# Redesigning a nanobody against an acyl carrier protein

The starting design was a nanobody (VHH) of 125 residues that could not be placed with confidence anywhere on its target, an acyl carrier protein from Bacteroidota. All structures and outcomes here are computed predictions, untested by experiment.

Target sequence: MKEELLYKIAEILEEDEITIEDELNGFDEWDSLTGLSIIALVDSEYNKTLSNEQIKQFVTVGDLVAFILE

Starting design: QVQLVESGGGVVQPGRSLRLSCAASGSVSSISRMGWYRQAPGKQRELVASIRISKDRTNYADSVKGRFTISRDNSKNTMYLQMNSLKPEDTAVYYCYAIVRREGRVVVEISDYYWGQGTQVTVSS

Predicted complex (target, then binder):
């Protein structure tokens, strides 16, 4: 379910409200450390490998979610 | 319920300015975010700018940073988009939107969005 993933991304970014249309660069906490936390989440809970280069290519939360749930 | 009424669109020459307005009515105290999307012919709509009401945080698409400014007037429940240095690629229908927050919900759903009717902005020489 997409909602649980969005909740976890919001927790990593320290956000109390998130939409799929939010731009990742618009979050105060979007940086290399939170990027590593997302990579770890994706590996541990979704059994996918996400690289630092791939994470930089995503523009929106929806782009990231679509990749993860692919 | 929340209703949104847009105004201020028009036809202008490149380099000129326009100011869009979005007046909100109804359950306005529950609005957590307001902003603008735009959709050019044959393209997907895109977020232009938004403002988080409780955090007073603004966000802008890269294509409009430095040229567009979002603001609001709490006394009038009205949000504005000041569009300076307009370019032909800014031509689109601009939609005001609002997100109504439900207590205890972090993830926004489609039913939480409220939309205006759209106002046309055309930048042409």
């Amino acid at each position: 379910m997409k909602e649980e993933l969005l909740y976890k991304i919001a927790e990593i970014l320290e956000e109390d409200e998130i939409t799929i249309e939010d731009e990742l660069n618009g979050f105060d906490e979007w940086d290399s450390l939170t990027g590593l936390s997302i990579i770890a989440l994706v590996d541990s809970e979704y059994n996918k490998t996400l690289s630092n280069e791939q994470i930089k290519q995503f523009v929106t939360v929806g782009d990231l979610v679509a990749f993860i749930l692919e | 319920q929340v209703q949104l009424v847009e105004s201020g669109g028009g036809v202008v020459q490149p380099g000129r300015s326009l100011r869009l307005s979005c007046a909100a009515s109804g359950s306005v105290s529950s609005i957590s975010r307001m902003g603008w999307y735009r959709q050019a012919p044959g393209k997907q709509r895109e977020l232009v700018a938004s403002i988080r009401i409780s955090k007073d945080r603004t966000n802008y698409a890269d294509s409009v940073k430095g040229r567009f400014t979002i603001s609001r007037d709490n006394s009038k429940n009205t949000m504005y988009l000041q569009m300076n240095s307009l370019k032909p690629e800014d031509t689109a229908v601009y939609y005001c939107y609002a997100i109504v927050r439900r207590e205890g919900r972090v993830v926004v759903e489609i039913s939480d969005y409220y939309w205006g009717q759209g106002t046309q902005v055309t930048v042409s020489s």

Residues are numbered sequentially along each chain, not by an antibody scheme, and CDR1, CDR2 and CDR3 are the binder's variable loops. Each variant was built on the best design so far, and its changes were carried forward only if it ranked higher.

## 1. Positions 55, 105 and 107

Changing lysine 55 to phenylalanine, arginine 105 to asparagine and valine 107 to threonine placed the variant below the starting design in predicted binding. It lost two positive charges, one in CDR2 and one in CDR3, and made a small hydrophobic side chain polar. Neither design had a reliable position on the target, so contacts could not explain the loss.

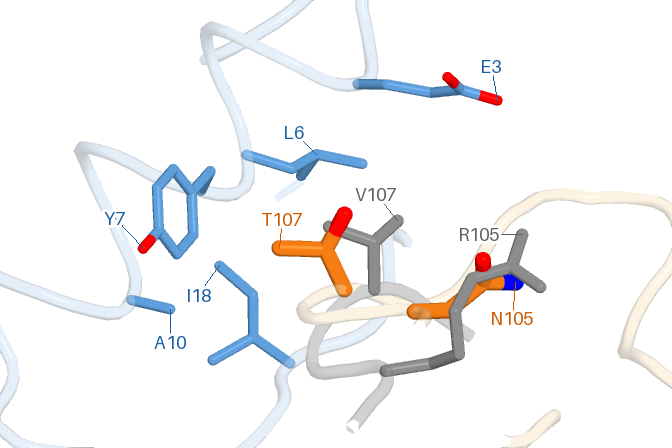
Valine 107 to threonine and arginine 105 to asparagine, with old side chains gray, new ones orange and target Glu3, Leu6, Tyr7, Ala10 and Ile18 blue. The close-ups each come from a single predicted structure, whose polar contacts are dashed; a bond that most other predictions lack is treated as absent in the text.

## 2. Positions 54, 57 and 59

When serine 54 to arginine, arginine 57 to tyrosine and asparagine 59 to glutamine were introduced, predicted binding improved greatly, and all three were kept.

The binder now had a defined position, with CDR2 against an acidic loop region. Its Arg54 formed a salt bridge with target Asp16. Its Tyr57 hydrogen-bonded to target Glu23 and lay against Glu23, Asn25 and Gly26. Binder Gln59 also rested on Glu23 and hydrogen-bonded to the target backbone at Glu21 and Glu23. Arginine complements a carboxylate, a flat ring can lie close to a glycine, and glutamine reaches farther than asparagine, so any of the three may have helped.

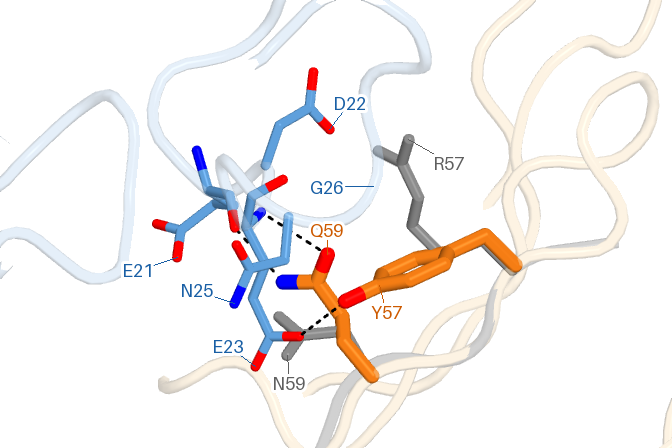
Arginine 57 to tyrosine and asparagine 59 to glutamine beside target Glu21, Asp22, Glu23, Asn25 and Gly26, with the old binder laid onto the new pose.

## 3. Positions 34 and 110

The predicted outcome of methionine 34 to isoleucine with isoleucine 110 to proline was an improvement, and both were carried forward. Neither position touched the target consistently before or after, so contacts did not explain the gain. A branched side chain in CDR1 or a rigid proline in CDR3 might have steadied the binder's own shape.

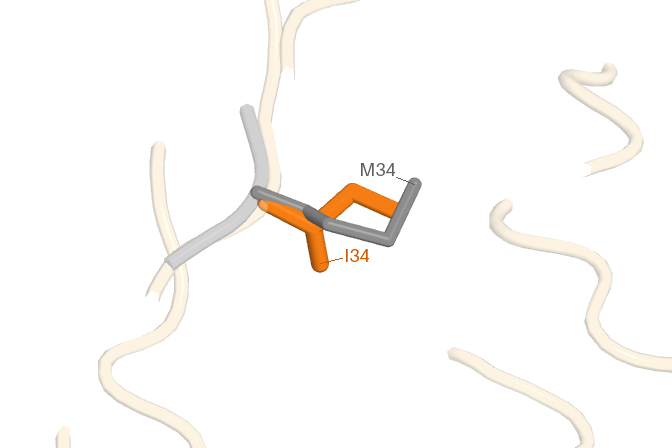
Methionine 34 to isoleucine, with no target residue near enough to draw.

## 4. Positions 32, 52 and 113

Modelling put serine 32 to aspartate, arginine 52 to lysine and tyrosine 113 to arginine far below the best design so far.

Binder Ser32 had hydrogen-bonded to target Glu17, whereas Asp32 set a like charge beside it. Lys52 kept the salt bridge and packing with target Asp22 but lost arginine's contacts with Gly26 and the Glu23 backbone. Arg113 turned a hydrogen bond to target Glu21 into a salt bridge. Among other shifts, the salt bridge to Glu17 passed from binder Arg33 to Arg105. Repulsion and the loss of arginine's broad, hydrogen-bonding tip plausibly outweighed the new charge pairs.

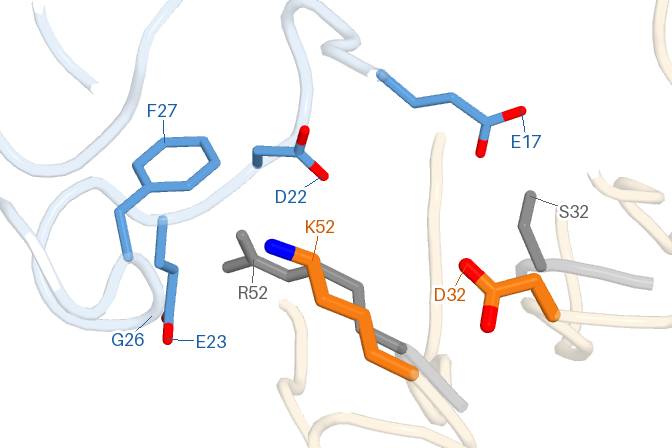
Arginine 52 to lysine and serine 32 to aspartate, with target Glu17, Asp22, Glu23, Gly26 and Phe27.

## 5. Positions 57, 105 and 107

With tyrosine 57 to arginine, arginine 105 to glycine and valine 107 to isoleucine, predicted binding was greatly weakened.

Binder Arg57 left the tyrosine's site for salt bridges with target Glu15 and Asp28. Meanwhile binder Arg33, Leu47 and Arg52 lost their packing on target Thr19, Glu21 and Asp22, respectively. Position 105 still only grazed target Asp16, and Ile107 met target Glu3, Leu6 and Tyr7 as valine had. That made position 57 the likeliest cause.

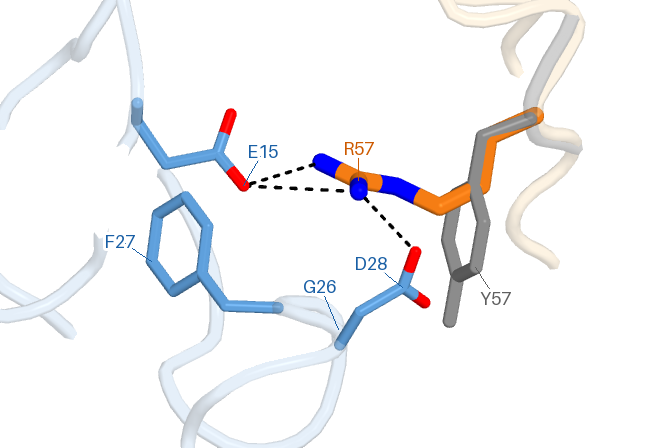
Tyrosine 57 to arginine near target Glu15, Gly26, Phe27 and Asp28, with the old binder laid onto the new pose.

## 6. Positions 32, 54 and 57

The computed result of serine 32 to methionine, arginine 54 to lysine and tyrosine 57 to proline was a large loss. The binder could no longer be placed reliably. Methionine lacks the hydroxyl that serine had offered target Glu17, and proline offers neither an aromatic ring nor a hydroxyl to target Glu23. Lysine preserved the charge that had paired with target Asp16, but its effect could not be separated.

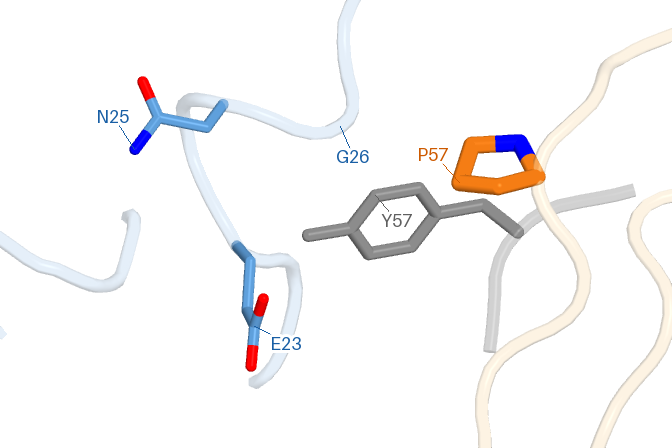
Tyrosine 57 to proline, with target Glu23, Asn25 and Gly26.

## 7. Position 100

Valine 100 to leucine ranked above the best design so far in predicted binding and was kept. Valine had made no consistent target contact, and the longer leucine only brushed target Glu17. However, binder Arg105 gained a salt bridge with that glutamate. The benefit of this single change may therefore have been indirect, through the way CDR3 sat.

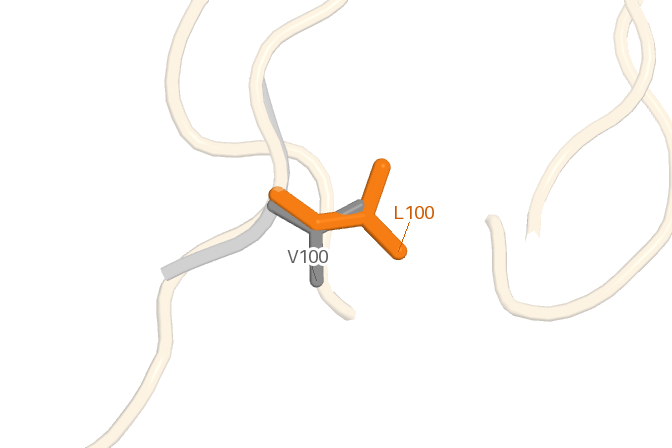
Valine 100 to leucine, with no target residue near enough to draw.

## 8. Positions 33 and 55

When arginine 33 to leucine and lysine 55 to phenylalanine were introduced, modelled binding fell sharply, leaving no dependable placement. Binder Arg33 had bridged target Glu17 and Asp22 while resting on Thr19, and binder Lys55 had bridged target Glu15 and Asp28. Hydrophobic side chains cannot pair with these carboxylates, which probably explained the loss, although each change's share was unknown.

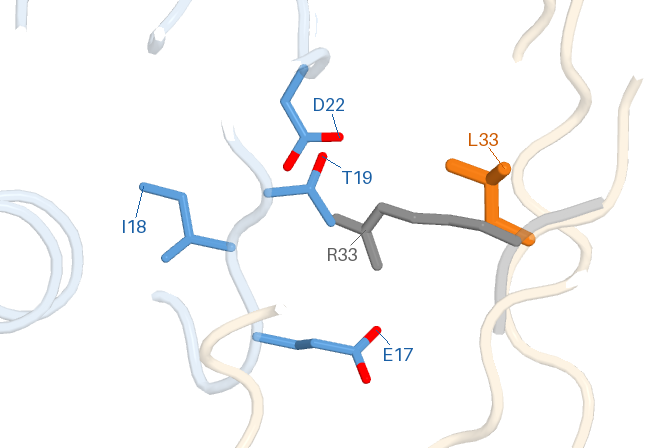
Arginine 33 to leucine near target Glu17, Ile18, Thr19 and Asp22, with the variant laid onto the earlier design's pose.

## 9. Position 57

The predicted outcome of tyrosine 57 to glutamine was a large loss.

Glutamine hydrogen-bonded to target Asp28 and the Gly26 backbone, but gave up the ring's packing and the bond to Glu23. Binder Arg52 gained contacts with target Glu15 and Phe27, while binder Asp62 came near the like-charged target Glu23. As in variant 5, packing on target Thr19, Glu21 and Asp22 disappeared. This change stood alone, so it isolated the value of Tyr57, whose ring seemed to keep the wider interface aligned.

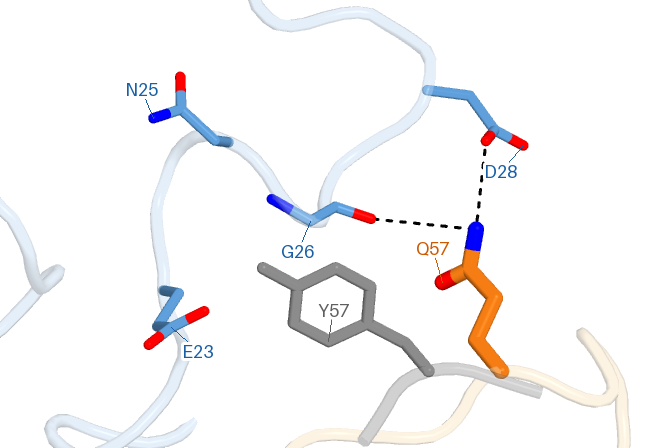
Tyrosine 57 to glutamine, with target Glu23, Asn25, Gly26 and Asp28.

## 10. Positions 100 and 108

Prediction placed leucine 100 to arginine with valine 108 to isoleucine far below the best design so far.

Binder Arg100 found no steady partner, and the salt bridge from binder Arg105 to target Glu17 was lost. Ile108 retained valine's packing on target Glu17 and Thr19 and its backbone hydrogen bond with Ile18, and added packing on Ile18. The lost bridge may have contributed, but the contacts did not readily explain so large a drop.

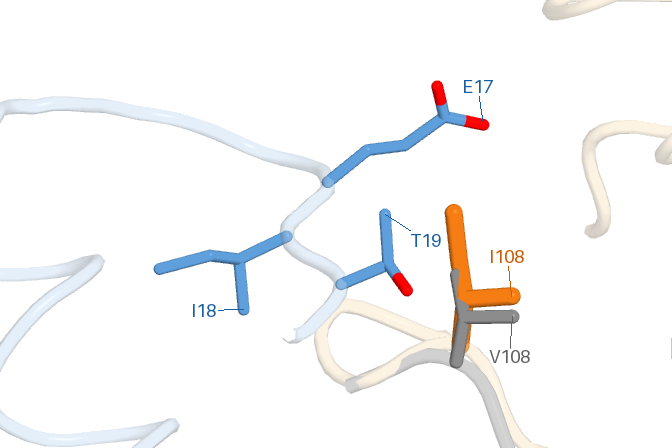
Valine 108 to isoleucine, with target Glu17, Ile18 and Thr19.

## 11. Positions 32, 52 and 54

With serine 32 to asparagine, arginine 52 to aspartate and arginine 54 to asparagine, expected binding was much weaker, and the binder's position became uncertain. The two arginines had formed salt bridges with target Asp22 and Asp16. Removing both, and putting a negative charge where one had faced Asp22, probably spoiled the charge match.

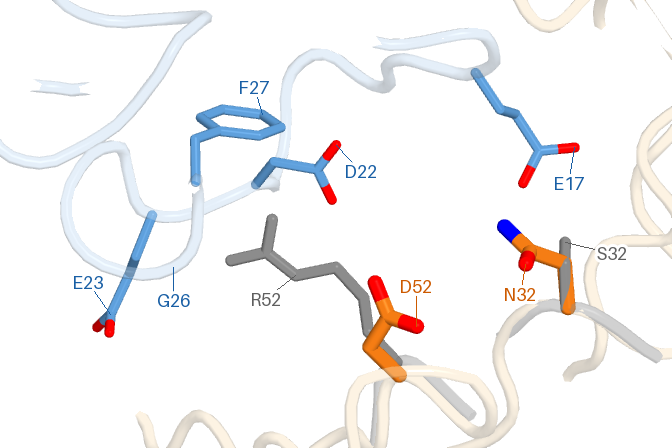
Arginine 52 to aspartate and serine 32 to asparagine near target Glu17, Asp22, Glu23, Gly26 and Phe27, with the variant laid onto the earlier design's pose.

## 12. Positions 100 and 109

The modelled result of leucine 100 to arginine with glutamate 109 to tyrosine was a loss.

Binder Glu109 had sat near the like-charged target Glu3, and tyrosine packed against that residue instead, which looked favorable. But Arg100 only skimmed target Glu17, and binder Arg105 again lost its salt bridge there. Both variants carrying Arg100 lacked that bridge, supporting the idea that leucine helped to position it.

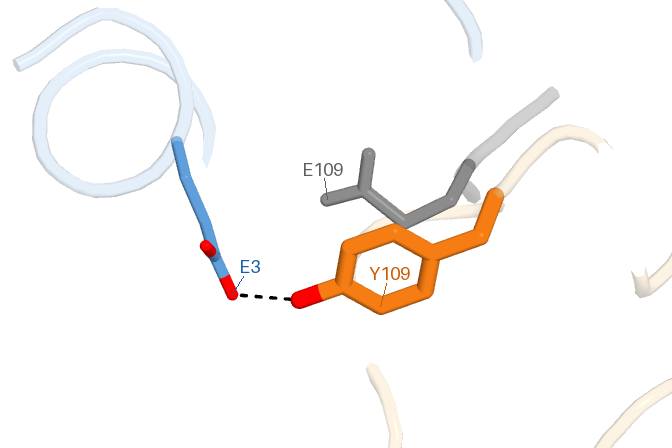
Glutamate 109 to tyrosine, with target Glu3.

## 13. Positions 57, 59 and 99

Tyrosine 57 to arginine, glutamine 59 to asparagine and isoleucine 99 to leucine together ranked far below the best design so far in predicted binding. No convincing arrangement emerged. The ring that had covered target Glu23, Asn25 and Gly26 was gone, and the shorter Asn59 may have fallen short of the target backbone. Binder Ile99 had only lightly touched target Glu17 and Thr19, though a structural role remained possible.

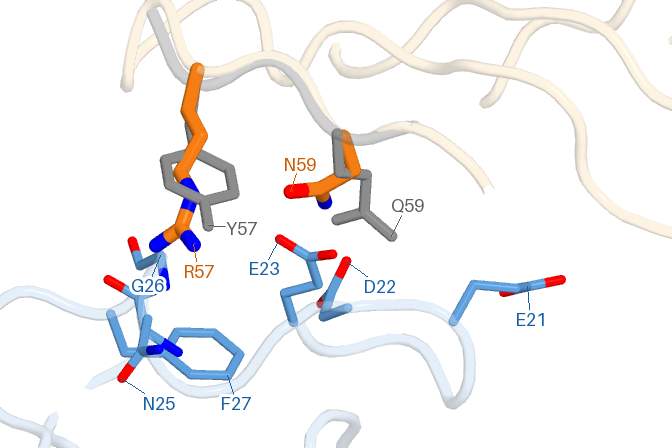
Tyrosine 57 to arginine and glutamine 59 to asparagine near target Glu21 to Glu23 and Asn25 to Phe27, with the variant laid onto the earlier design's pose.

## 14. Positions 57 and 101

When tyrosine 57 to arginine and arginine 101 to alanine were introduced, computed binding was greatly weakened.

Alanine removed a salt bridge with target Asp16. Binder Arg57 again paired with target Glu15 and Asp28, and packing on target Thr19, Glu21 and Asp22 again vanished. New salt bridges, including one from binder Arg45 to target Glu21, apparently could not make up for these losses.

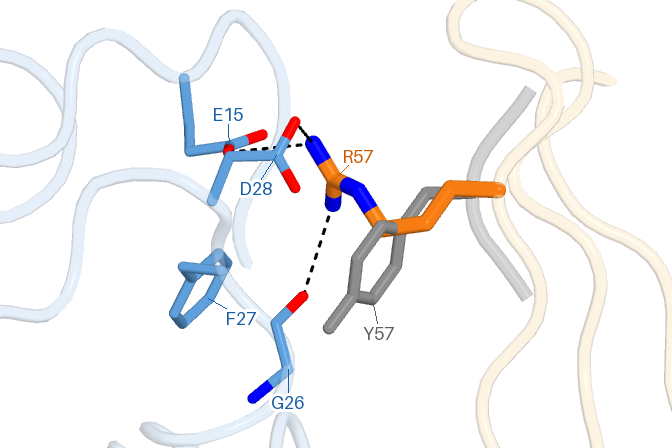
Tyrosine 57 to arginine near target Glu15, Gly26, Phe27 and Asp28, with the old binder laid onto the new pose.

## 15. Positions 59, 107 and 108

The predicted outcome of glutamine 59 to asparagine, valine 107 to proline and valine 108 to isoleucine was a large loss, with no trustworthy placement. Binder Val107 had rested on the target's helical Glu3, Leu6 and Tyr7, while binder Val108 paired backbone to backbone with target Ile18. Proline may have distorted this stretch of CDR3, but Asn59 and Ile108 had each appeared in another heavy loss and could also have contributed.

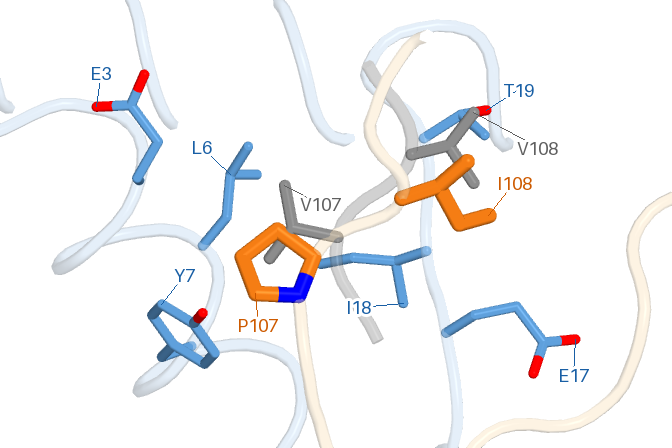
Valine 107 to proline and valine 108 to isoleucine, with target Glu3, Leu6, Tyr7, Glu17, Ile18 and Thr19.

## 16. Positions 57 and 107

Modelling put tyrosine 57 to glutamine with valine 107 to phenylalanine far below the best design so far.

Binder Gln57 made only a hydrogen bond to the target's Gly26 backbone. The bulky Phe107 still touched target Leu6 but exchanged Glu3 and Tyr7 for Lys2, Ile18, Thr19 and Ile20. Binder Arg52 left target Asp22 for Glu15 and Phe27. Since Gln57 alone had been very costly, the effect of phenylalanine remained unclear.

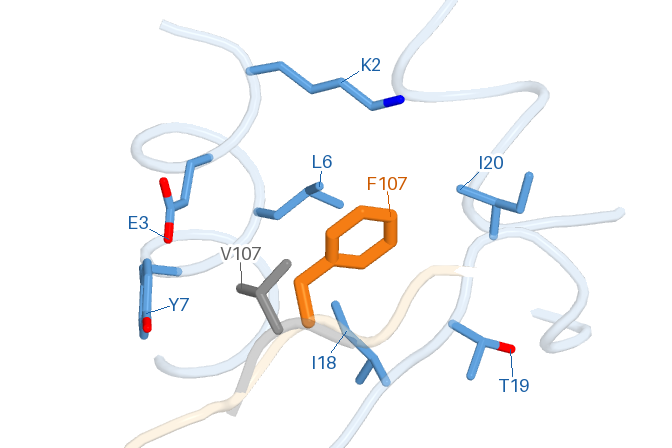
Valine 107 to phenylalanine, with target Lys2, Glu3, Leu6, Tyr7, Ile18, Thr19 and Ile20.

## 17. Positions 57 and 113

With tyrosine 57 to methionine and tyrosine 113 to aspartate, predicted binding dropped steeply, and the binder had no well-defined position. Methionine is hydrophobic but lacks the flat ring and hydroxyl that had met target Glu23. Binder Tyr113 had hydrogen-bonded to target Glu21, which an aspartate would probably repel. Either change could have driven the loss.

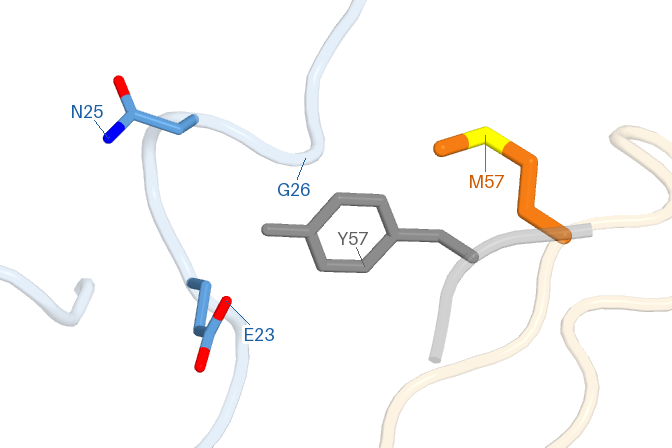
Tyrosine 57 to methionine, with target Glu23, Asn25 and Gly26.

## The resulting design

Variant 7 was the best overall, far above the start in predicted binding, with an interface modelled at moderate confidence. It carried methionine 34 to isoleucine, serine 54 to arginine, arginine 57 to tyrosine, asparagine 59 to glutamine, valine 100 to leucine and isoleucine 110 to proline.

Final design: QVQLVESGGGVVQPGRSLRLSCAASGSVSSISRIGWYRQAPGKQRELVASIRIRKDYTQYADSVKGRFTISRDNSKNTMYLQMNSLKPEDTAVYYCYAILRREGRVVVEPSDYYWGQGTQVTVSS

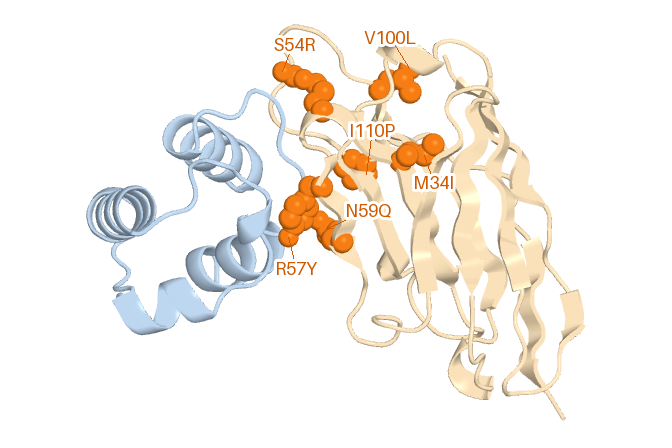
The whole final complex, with the target pale blue, the binder pale orange and side chains that differ from the start as orange spheres.

## What this target wants from a binder

The predictions favor well-placed positive charges facing the target's acidic stretch from Glu15 to Asp28. Binder Arg33 paired with target Glu17 and Asp22, Arg52 with Asp22, Arg54 and Arg101 with Asp16, Lys55 with Glu15 and Asp28, and Arg105 with Glu17.

Between these charges, they favor neutral side chains that hydrogen-bond or pack. The clearest case was binder Tyr57 against target Glu23, Asn25 and Gly26. The support was less direct for binder Gln59 reaching the target backbone, Ser32 meeting target Glu17, and Tyr37, Leu47 and Tyr113 around target Glu21.

In CDR3, they favor compact hydrophobic residues at 106 to 108, where valines met the target's helix and paired with the backbone of its Ile18. Binder Leu100, and Ile34 with Pro110 as a pair, were favored despite little or no target contact.

The predictions argue against replacing Tyr57, even when the substitute gains salt bridges. On the evidence of combined changes, they also discourage stripping paired positive charges, placing acids at binder positions 32, 52 or 113, and using arginine at 100 or proline at 107.